A tyrosine near the end of the target's chain stands at one edge of the site, beside a tryptophan and across from a stretch of helical surface rich in leucines. The target is PhoU from Bacillota, an accessory protein of the phosphate-specific transport system, and our binder is a 124-residue nanobody.

Here is the target: MRKTFDAELQELNAEMIDMAAAAEDVIDAVTQSLTSADHDAAKGAVEMTKHMDQMERDIENRCLRLLLQQQPVARDLRTISAALKMVTDLQRIGDQCANIAELSGLLGNPGSSQAMKDIRTMSQKAGIMVKRSIFAYANRDTSSAREVVDLDDEVDRLFQAVKHELVELIVNNRGEADQAIDLIIIAKYLERIADHAVNIAQWAIYCVTGELAG

And here is the starting design: QVQLVESGGGLVQPGGSLRLSCVASGFTFSTDSNYHMGWFRQAPGKEREGLSLIPLWGGGQTSYSDSVKGRFTISRDNAKNTVYLQMNSLKPEDTAVYYCVAYYFLITSTAIYWGQGTQVTVSS

Co-folded model of the target and the binder:
């Protein structure tokens, strides 16, 4: 009985890690489609997000089965409840990536501006934050989770920089306004991905401590 | 204050059906809910057994234990703040006190709320 429950908890952790890896892969794919104008990479990224939807359903079903077994002890309840909340954030990350991919399919070649360099950096940091937040959960590592929360300040700073750079482009080059607005929207989606990674990290802390930084 | 009130229990013959209801108060069923609701039961001399869970937001999955899958159906009516358990093909082994449960999952807390229970007796 407890042995079967522990085995299902281990599989839950493995599924969470797999979904986080899928999220990181999708973030990389949409960034590549954006920086290289690779529309096939954008279509591939959208298909990957559909796989993430199925991963969410599978994880939710496992969590519900665990809740239906004999009443878990408080730590196990926190583990299951955290996974249920985290998988929602991971699915939201997939949705944001699909939005980026769709916008990238409508863009012309964005070039190698400072704004594009900063967007690529935002994407790299967001991917690291997502992967690290789930590994912190799986390893019960609150220190790593707190580092993810601190990294969000850098993504926020990059978003403000990107926004400023693209507003200046609009002011100085009226013919590029539609593309610049789309790039601001893409940067906002990346900022939201980082926000979801912070939520995941906060759930990882809750899972271990029973409390969150309030 | 969260309260769960079950109804619909009683005496039924083998092969019969019952529909249990659980009216929730202290929160509203909505697509933004942090609640899963469901049903457990406890037969005399046995440990409490989980039967089914349903998320209160739209699009979520229901879950059933193997012991009741195919015979019991969980559903909800958000307008009435009510969760139902339709129990078909009832057996004497289904005799138990049936409890409504709500799992609350918020970033600052996790809580479990239980109803008072309703007796279901399956006997000739």
């Amino acid at each position: 009985m407890r042995k079967t429950f522990d085995a299902e908890l281990q599989e839950l952790n493995a599924e969470m890690i797999d979904m986080a890896a899928a999220a990181e892969d999708v973030i990389d794919a949409v960034t590549q489609s954006l920086t290289s104008a690779d529309h096939d990479a954008a279509k591939g990224a959208v298909e990957m997000t559909k796989h993430m939807d199925q991963m969410e359903r599978d994880i939710e079903n496992r969590c519900l089965r665990l809740l239906l077994q004999q009443q878990p002890v408080a730590r196990d309840l926190r583990t299951i409840s955290a996974a249920l909340k985290m998988v929602t954030d991971l699915q939201r990350i997939g949705d944001q990536c699909a939005n980026i991919a769709e916008l990238s399919g409508l863009l012309g070649n964005p070039g190698s501006s400072q704004a594009m360099k900063d967007i690529r950096t935002m994407s790299q940091k967001a991917g690291i934050m997502v992967k690290r937040s789930i590994f912190a959960y799986a390893n019960r590592d609150t220190s790593s989770a707190r580092e993810v929360v601190d990294l969000d300040d850098e993504v926020d700073r990059l978003f403000q920089a990107v926004k400023h750079e693209l507003v200046e482009l609009i002011v100085n080059n009226r013919g590029e306004a539609d593309q610049a607005i789309d790039l601001i929207i893409i940067a906002k989606y990346l900022e939201r991905i980082a926000d979801h990674a912070v939520n995941i990290a906060q759930w990882a802390i809750y899972c271990v401590t029973g409390e969150l930084a309030g | 204050q969260v309260q769960l009130v079950e109804s619909g229990g009683g005496l039924v013959q083998p092969g019969g059906s019952l529909r249990l209801s659980c009216v929730a108060s202290g929160f509203t069923f909505s697509t933004d809910s942090n609640y899963h609701m469901g049903w457990f039961r406890q037969a005399p001399g046995k440990e409490r057994e989980g039967l089914s869970l349903i998320p209160l937001w739209g699009g979520g999955q229901t879950s059933y234990s193997d012991s009741v899958k195919g015979r019991f159906t969980i559903s909800r009516d958000n307008a009435k703040n009510t969760v139902y358990l339709q129990m078909n093909s009832l057996k004497p082994e289904d005799t138990a006190v049936y409890y409504c449960v709500a799992y609350y999952f918020l970033i600052t807390s996790t809580a479990i709320y239980w109803g008072q229970g309703t007796q279901v007796t399956v006997s000739s």

Nobody has measured binding here, so every structure and outcome comes from a computational prediction. Residues are numbered sequentially along each chain, without an antibody scheme, which makes that target tyrosine Tyr206. Each round mutates the best binder so far, the reference, and is compared with it.

## Round 1: L53W and I107K

We begin with L53W in CDR2 and I107K in CDR3, and predicted binding is weaker. In the reference, Leu53 rests on the target's Leu64, Leu67 and Leu68, while Ile107 meets its Trp203 and Leu212. The variant cannot be placed reliably. Bulk may crowd the first hydrophobic patch, or charge may suit the second poorly. We keep neither.

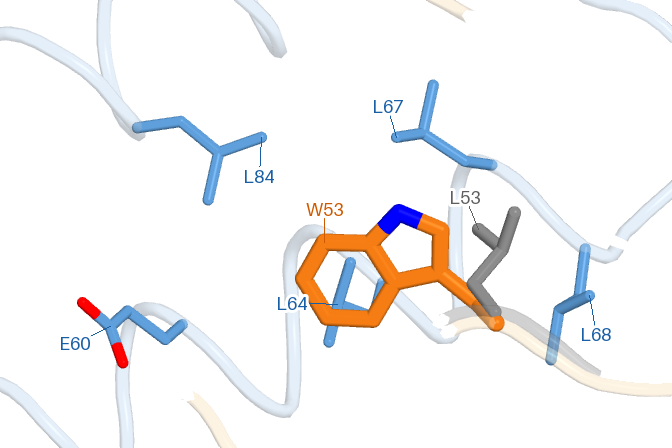
L53W laid onto the earlier pose near target Leu64, Leu67 and Leu68, with the old side chain gray, the new orange and the target blue. Here and below, any dashes link polar atoms that lie close in one sampled model; only those that persist from model to model count as bonds in the text.

## Round 2: T108G and T110W

With T108G and T110W, both in CDR3, the variant outperforms the reference in silico. Thr110's hydrogen bonds to target Tyr206 disappear, and the tryptophan lies against target Ala74 and Leu77. Position 108 only grazes the target either way. We cannot yet divide the credit, and both mutations go forward.

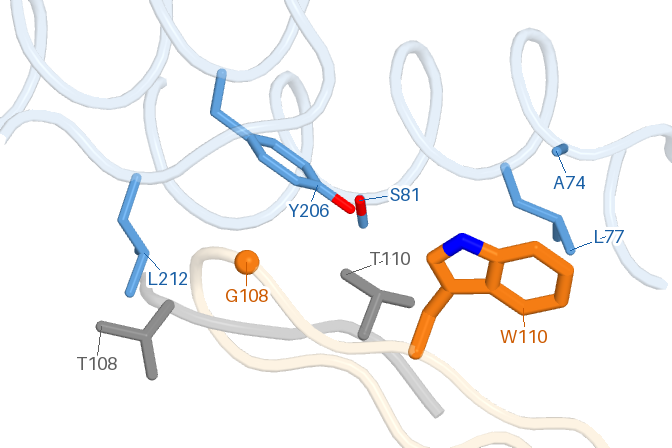
T110W and T108G with target Ala74, Leu77, Tyr206 and Leu212.

## Round 3: I107L and S109I

Staying in CDR3, we try I107L and S109I, and the modelled interaction gets weaker. Ile107 sits against target Trp203 and Leu212, whereas Ser109 merely brushes target Tyr206. No dependable pose emerges for the variant. Both new side chains are hydrophobic, so that property alone seems insufficient here. The reference stays.

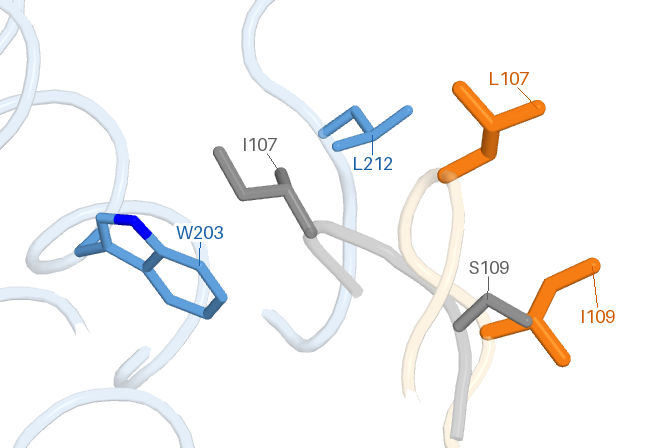
I107L and S109I laid onto the earlier pose, beside target Trp203 and Leu212.

## Round 4: S33E and L53Y

Pairing S33E in CDR1 with L53Y scores far below the reference. Ser33 lies just within reach of target Lys85, so glutamate might look attractive, yet the complex becomes uncertain. Again an aromatic ring replaces the leucine facing the target's leucines. Crowding is plausible, although the glutamate could share the blame.

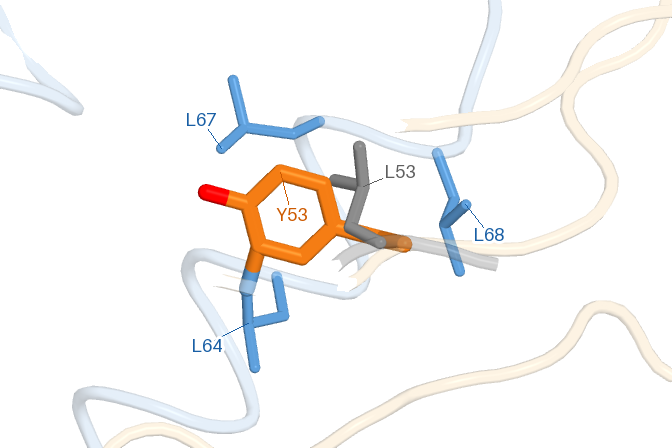
L53Y with target Leu64, Leu67 and Leu68.

## Round 5: Y103M

A single CDR3 mutation, Y103M, makes predicted binding much weaker. Tyr103 presses against target Leu67 and Leu77 and hydrogen-bonds to the backbone of Leu67. With methionine, the binder finds no convincing placement. A flexible chain probably cannot replace the broad, rigid ring between those leucines.

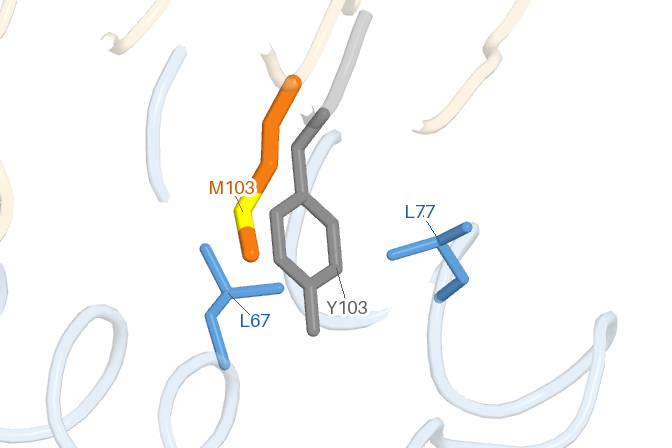
Y103M with target Leu67 and Leu77.

## Round 6: I112T

I112T, late in CDR3, leaves predicted binding essentially unchanged. Isoleucine leans on target Leu77, and the smaller threonine hardly reaches it. The binder also loses Tyr103's hydrogen bond and Phe105's contact with that leucine, so these interactions appear dispensable here. With nothing gained, we retain isoleucine.

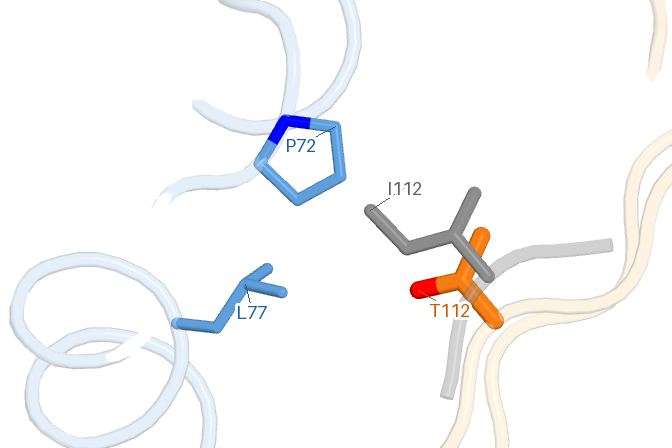
I112T with target Pro72 and Leu77.

## Round 7: Y103M and I112L

Now Y103M comes with I112L, and the variant underperforms badly in silico. Both original residues touch target Leu77, and their replacements yield no trustworthy pose. Methionine alone already costs a great deal, so the simplest reading is that leucine at 112 fails to rescue it.

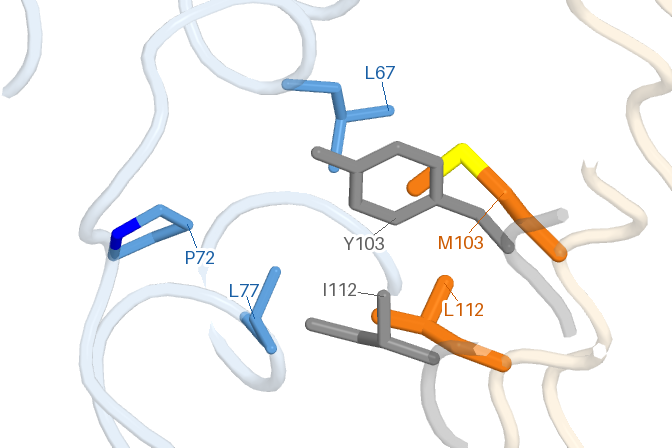
Y103M and I112L with target Leu67, Pro72 and Leu77.

## Round 8: W110T

W110T puts threonine back, and the modelled interaction gets much stronger. Tryptophan offers packing against target Ala74 and Leu77. Threonine touches target Leu77, Trp203 and Tyr206, and hydrogen-bonds to Tyr206 through both backbone and side chain. The binder's Ile107 also gains contact with target Gln202 and Tyr206.

This new reference differs from the start only by T108G, so the gain in round 2 evidently comes from glycine, despite the tryptophan. Perhaps glycine's flexibility lets the loop settle more closely.

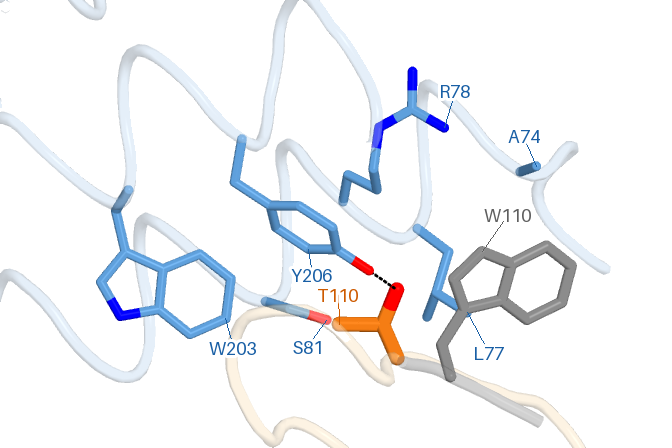
W110T with target Ala74, Leu77, Trp203 and Tyr206.

## Round 9: L53F and Y103R

L53F together with Y103R scores far below the reference. Leu53 and Tyr103 both contact target Leu67, and the tyrosine now reaches target Pro72 too. The variant's pose is unresolved. Extra bulk at 53, a charge at 103, or both could disrupt this hydrophobic centre.

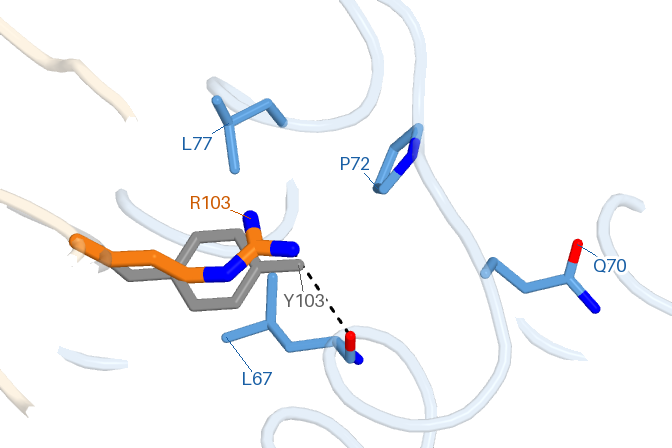
Y103R with target Leu67, Gln70, Pro72 and Leu77.

## Round 10: L106A

When we trim CDR3 with L106A, predicted binding is weaker. Leucine only skims target Trp203, as does alanine, so direct contacts explain little. Elsewhere, the binder's Tyr103 and Ile112 lose target Pro72, while its Gln61 and Phe105 gain contacts. Leu106, which we keep, may help shape the loop.

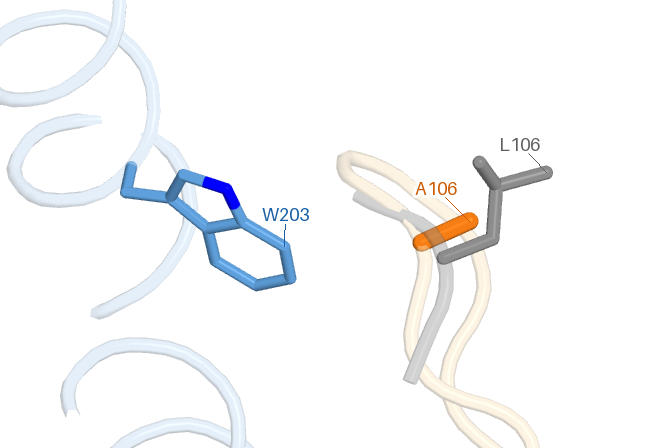
L106A beside target Trp203.

## Round 11: Y103F and I112D

The combination of Y103F and I112D underperforms in silico. Phenylalanine preserves the ring's packing but lacks the hydroxyl that bonds to target Leu67. Aspartate stays against target Leu77 and loses Pro72. Since round 6 sheds the same hydrogen bond without cost, a charge beside leucine is the likelier problem, though this pair cannot prove it.

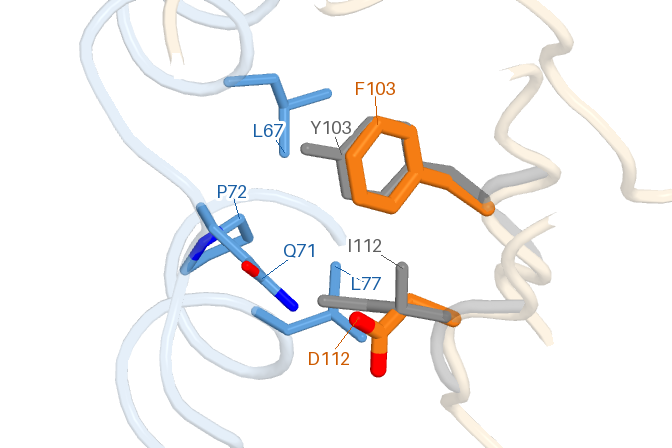
Y103F and I112D with target Leu67, Pro72 and Leu77.

## Round 12: S33Q and G108I

With S33Q and G108I, the modelled interaction gets much weaker. Gln33 loses serine's faint touch on target Lys85, and Ile108 remains peripheral. Its neighbour Ile107, however, comes away from target Gln202 and Trp203. That fits a loop that benefits from glycine, although the two mutations are not separated.

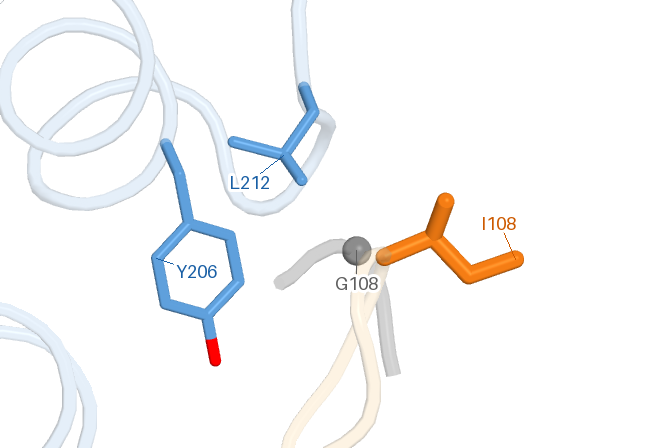
G108I with target Tyr206 and Leu212.

## Round 13: A111V and I112N

Next come A111V and I112N in CDR3, and predicted binding is far weaker. Position 111 scarcely meets target Leu77 before or after. Asparagine gives up isoleucine's packing against target Pro72 and Leu77, and the binder's Tyr103 loses Pro72 as well. Polar threonine is tolerated at 112 in round 6, so asparagine's shape or the added valine may matter more than polarity.

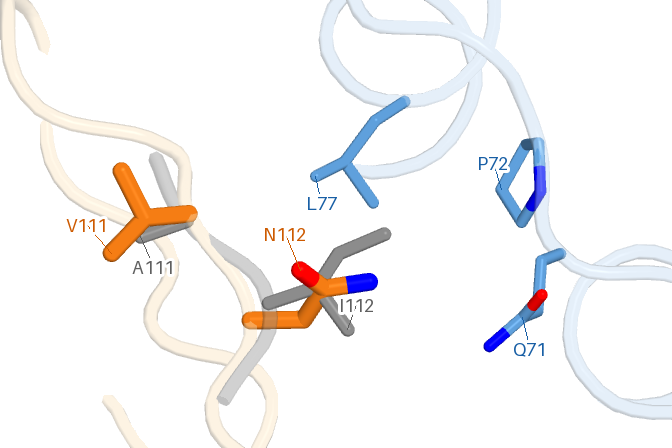
I112N and A111V with target Gln71, Pro72 and Leu77.

## Round 14: H36V and P55I

H36V in CDR1 and P55I in CDR2 together score above the reference. Proline has no persistent contact, whereas isoleucine lies against target Glu60 and Leu64. Position 36 touches only lightly either way. The binder's Trp57 gains target Leu84, and its framework residues Phe40 and Arg48 engage target Gln71, although hydrogen bonds to the target backbone at Leu67 and Leu68 go. Wider hydrophobic coverage may explain the gain, but neither mutation is isolated. Both enter the reference.

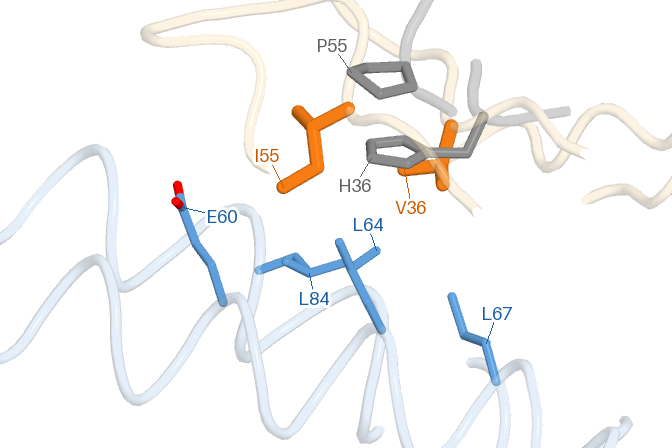
P55I and H36V with target Glu60, Leu64 and Leu84.

## Round 15: I112W

I112W weakens the modelled interaction. Tryptophan contacts target Leu67 instead of Leu77. Despite new contacts with target Asn61 and Leu64, the binder loses its framework hold on target Gln71 and Trp57's packing against target Leu84. The large ring probably shifts how the binder sits, and isoleucine stays.

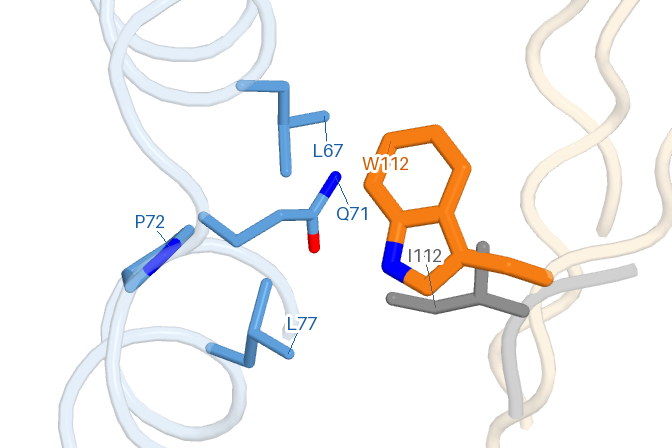
I112W with target Leu67, Gln71, Pro72 and Leu77.

## Round 16: I55N

The I55N variant scores below the reference. Asparagine is similar in size to isoleucine but polar, and it loses target Leu64 while only brushing Glu60 and Leu84. The hydrogen bonds from binder Arg48 to target Gln71 and from binder Trp57 to target Thr88 also vanish. This suggests that the hydrophobic packing of Ile55 contributes in its own right.

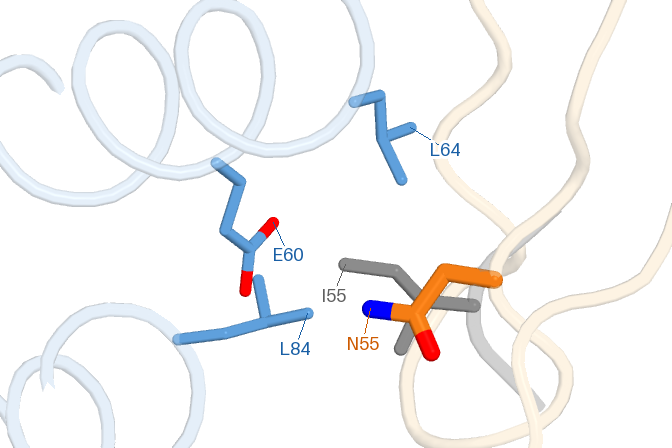
I55N with target Glu60, Leu64 and Leu84.

## Round 17: S33W

With S33W, predicted binding holds about level. Both residues hydrogen-bond to target Lys85 through their backbone, which may be why such a different side chain matters so little. Serine remains.

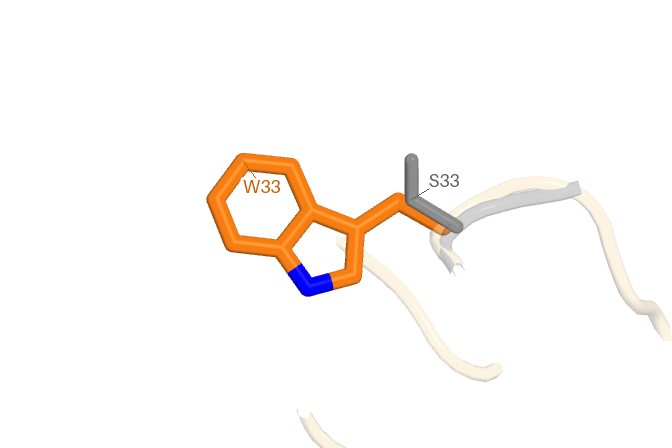
S33W, with no target residue close enough to be drawn.

## What this target asks for

The best design overall comes from round 14. It carries H36V, P55I and T108G, and its predicted binding is far stronger than the start's, with a confidently modelled interface.

Here is its sequence: QVQLVESGGGLVQPGGSLRLSCVASGFTFSTDSNYVMGWFRQAPGKEREGLSLIILWGGGQTSYSDSVKGRFTISRDNAKNTVYLQMNSLKPEDTAVYYCVAYYFLIGSTAIYWGQGTQVTVSS

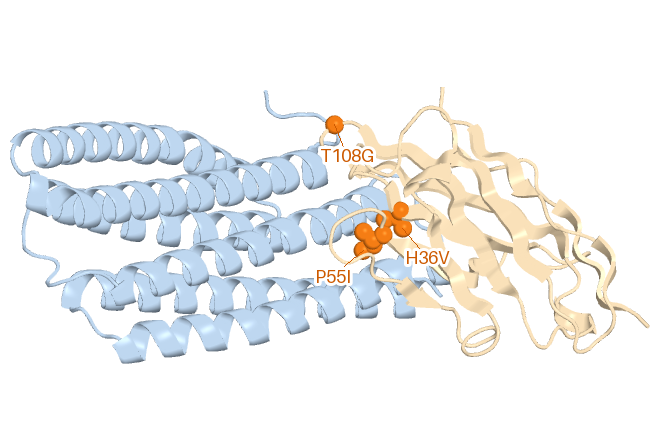
The final complex, with the target pale blue, the binder pale orange and side chains that differ from the start as orange spheres.

So what do the predictions favor? They favor medium-sized aliphatic side chains, Leu53 and Ile55, over the target helix bearing Leu64, Leu67 and Leu68. They favor an aromatic ring at binder position 103 between target Leu67 and Leu77, where packing seems to matter more than the hydroxyl. The binder's Phe105 and Trp57 extend that surface toward target Leu84 and Lys85, although neither is varied here.

Around target Tyr206, the preferred arrangement is Ile107 for packing, Gly108 probably for flexibility, and a small, hydrogen-bonding Thr110, with Leu106 retained. Binder position 112 accepts isoleucine or threonine.

The clearest things to avoid are methionine at 103, alanine at 106, asparagine at 55, and tryptophan at 110 or 112. Aromatics at 53, isoleucine at 108 and charges at 103, 107 or 112 also look unfavorable in the predictions, though we see each only alongside another mutation.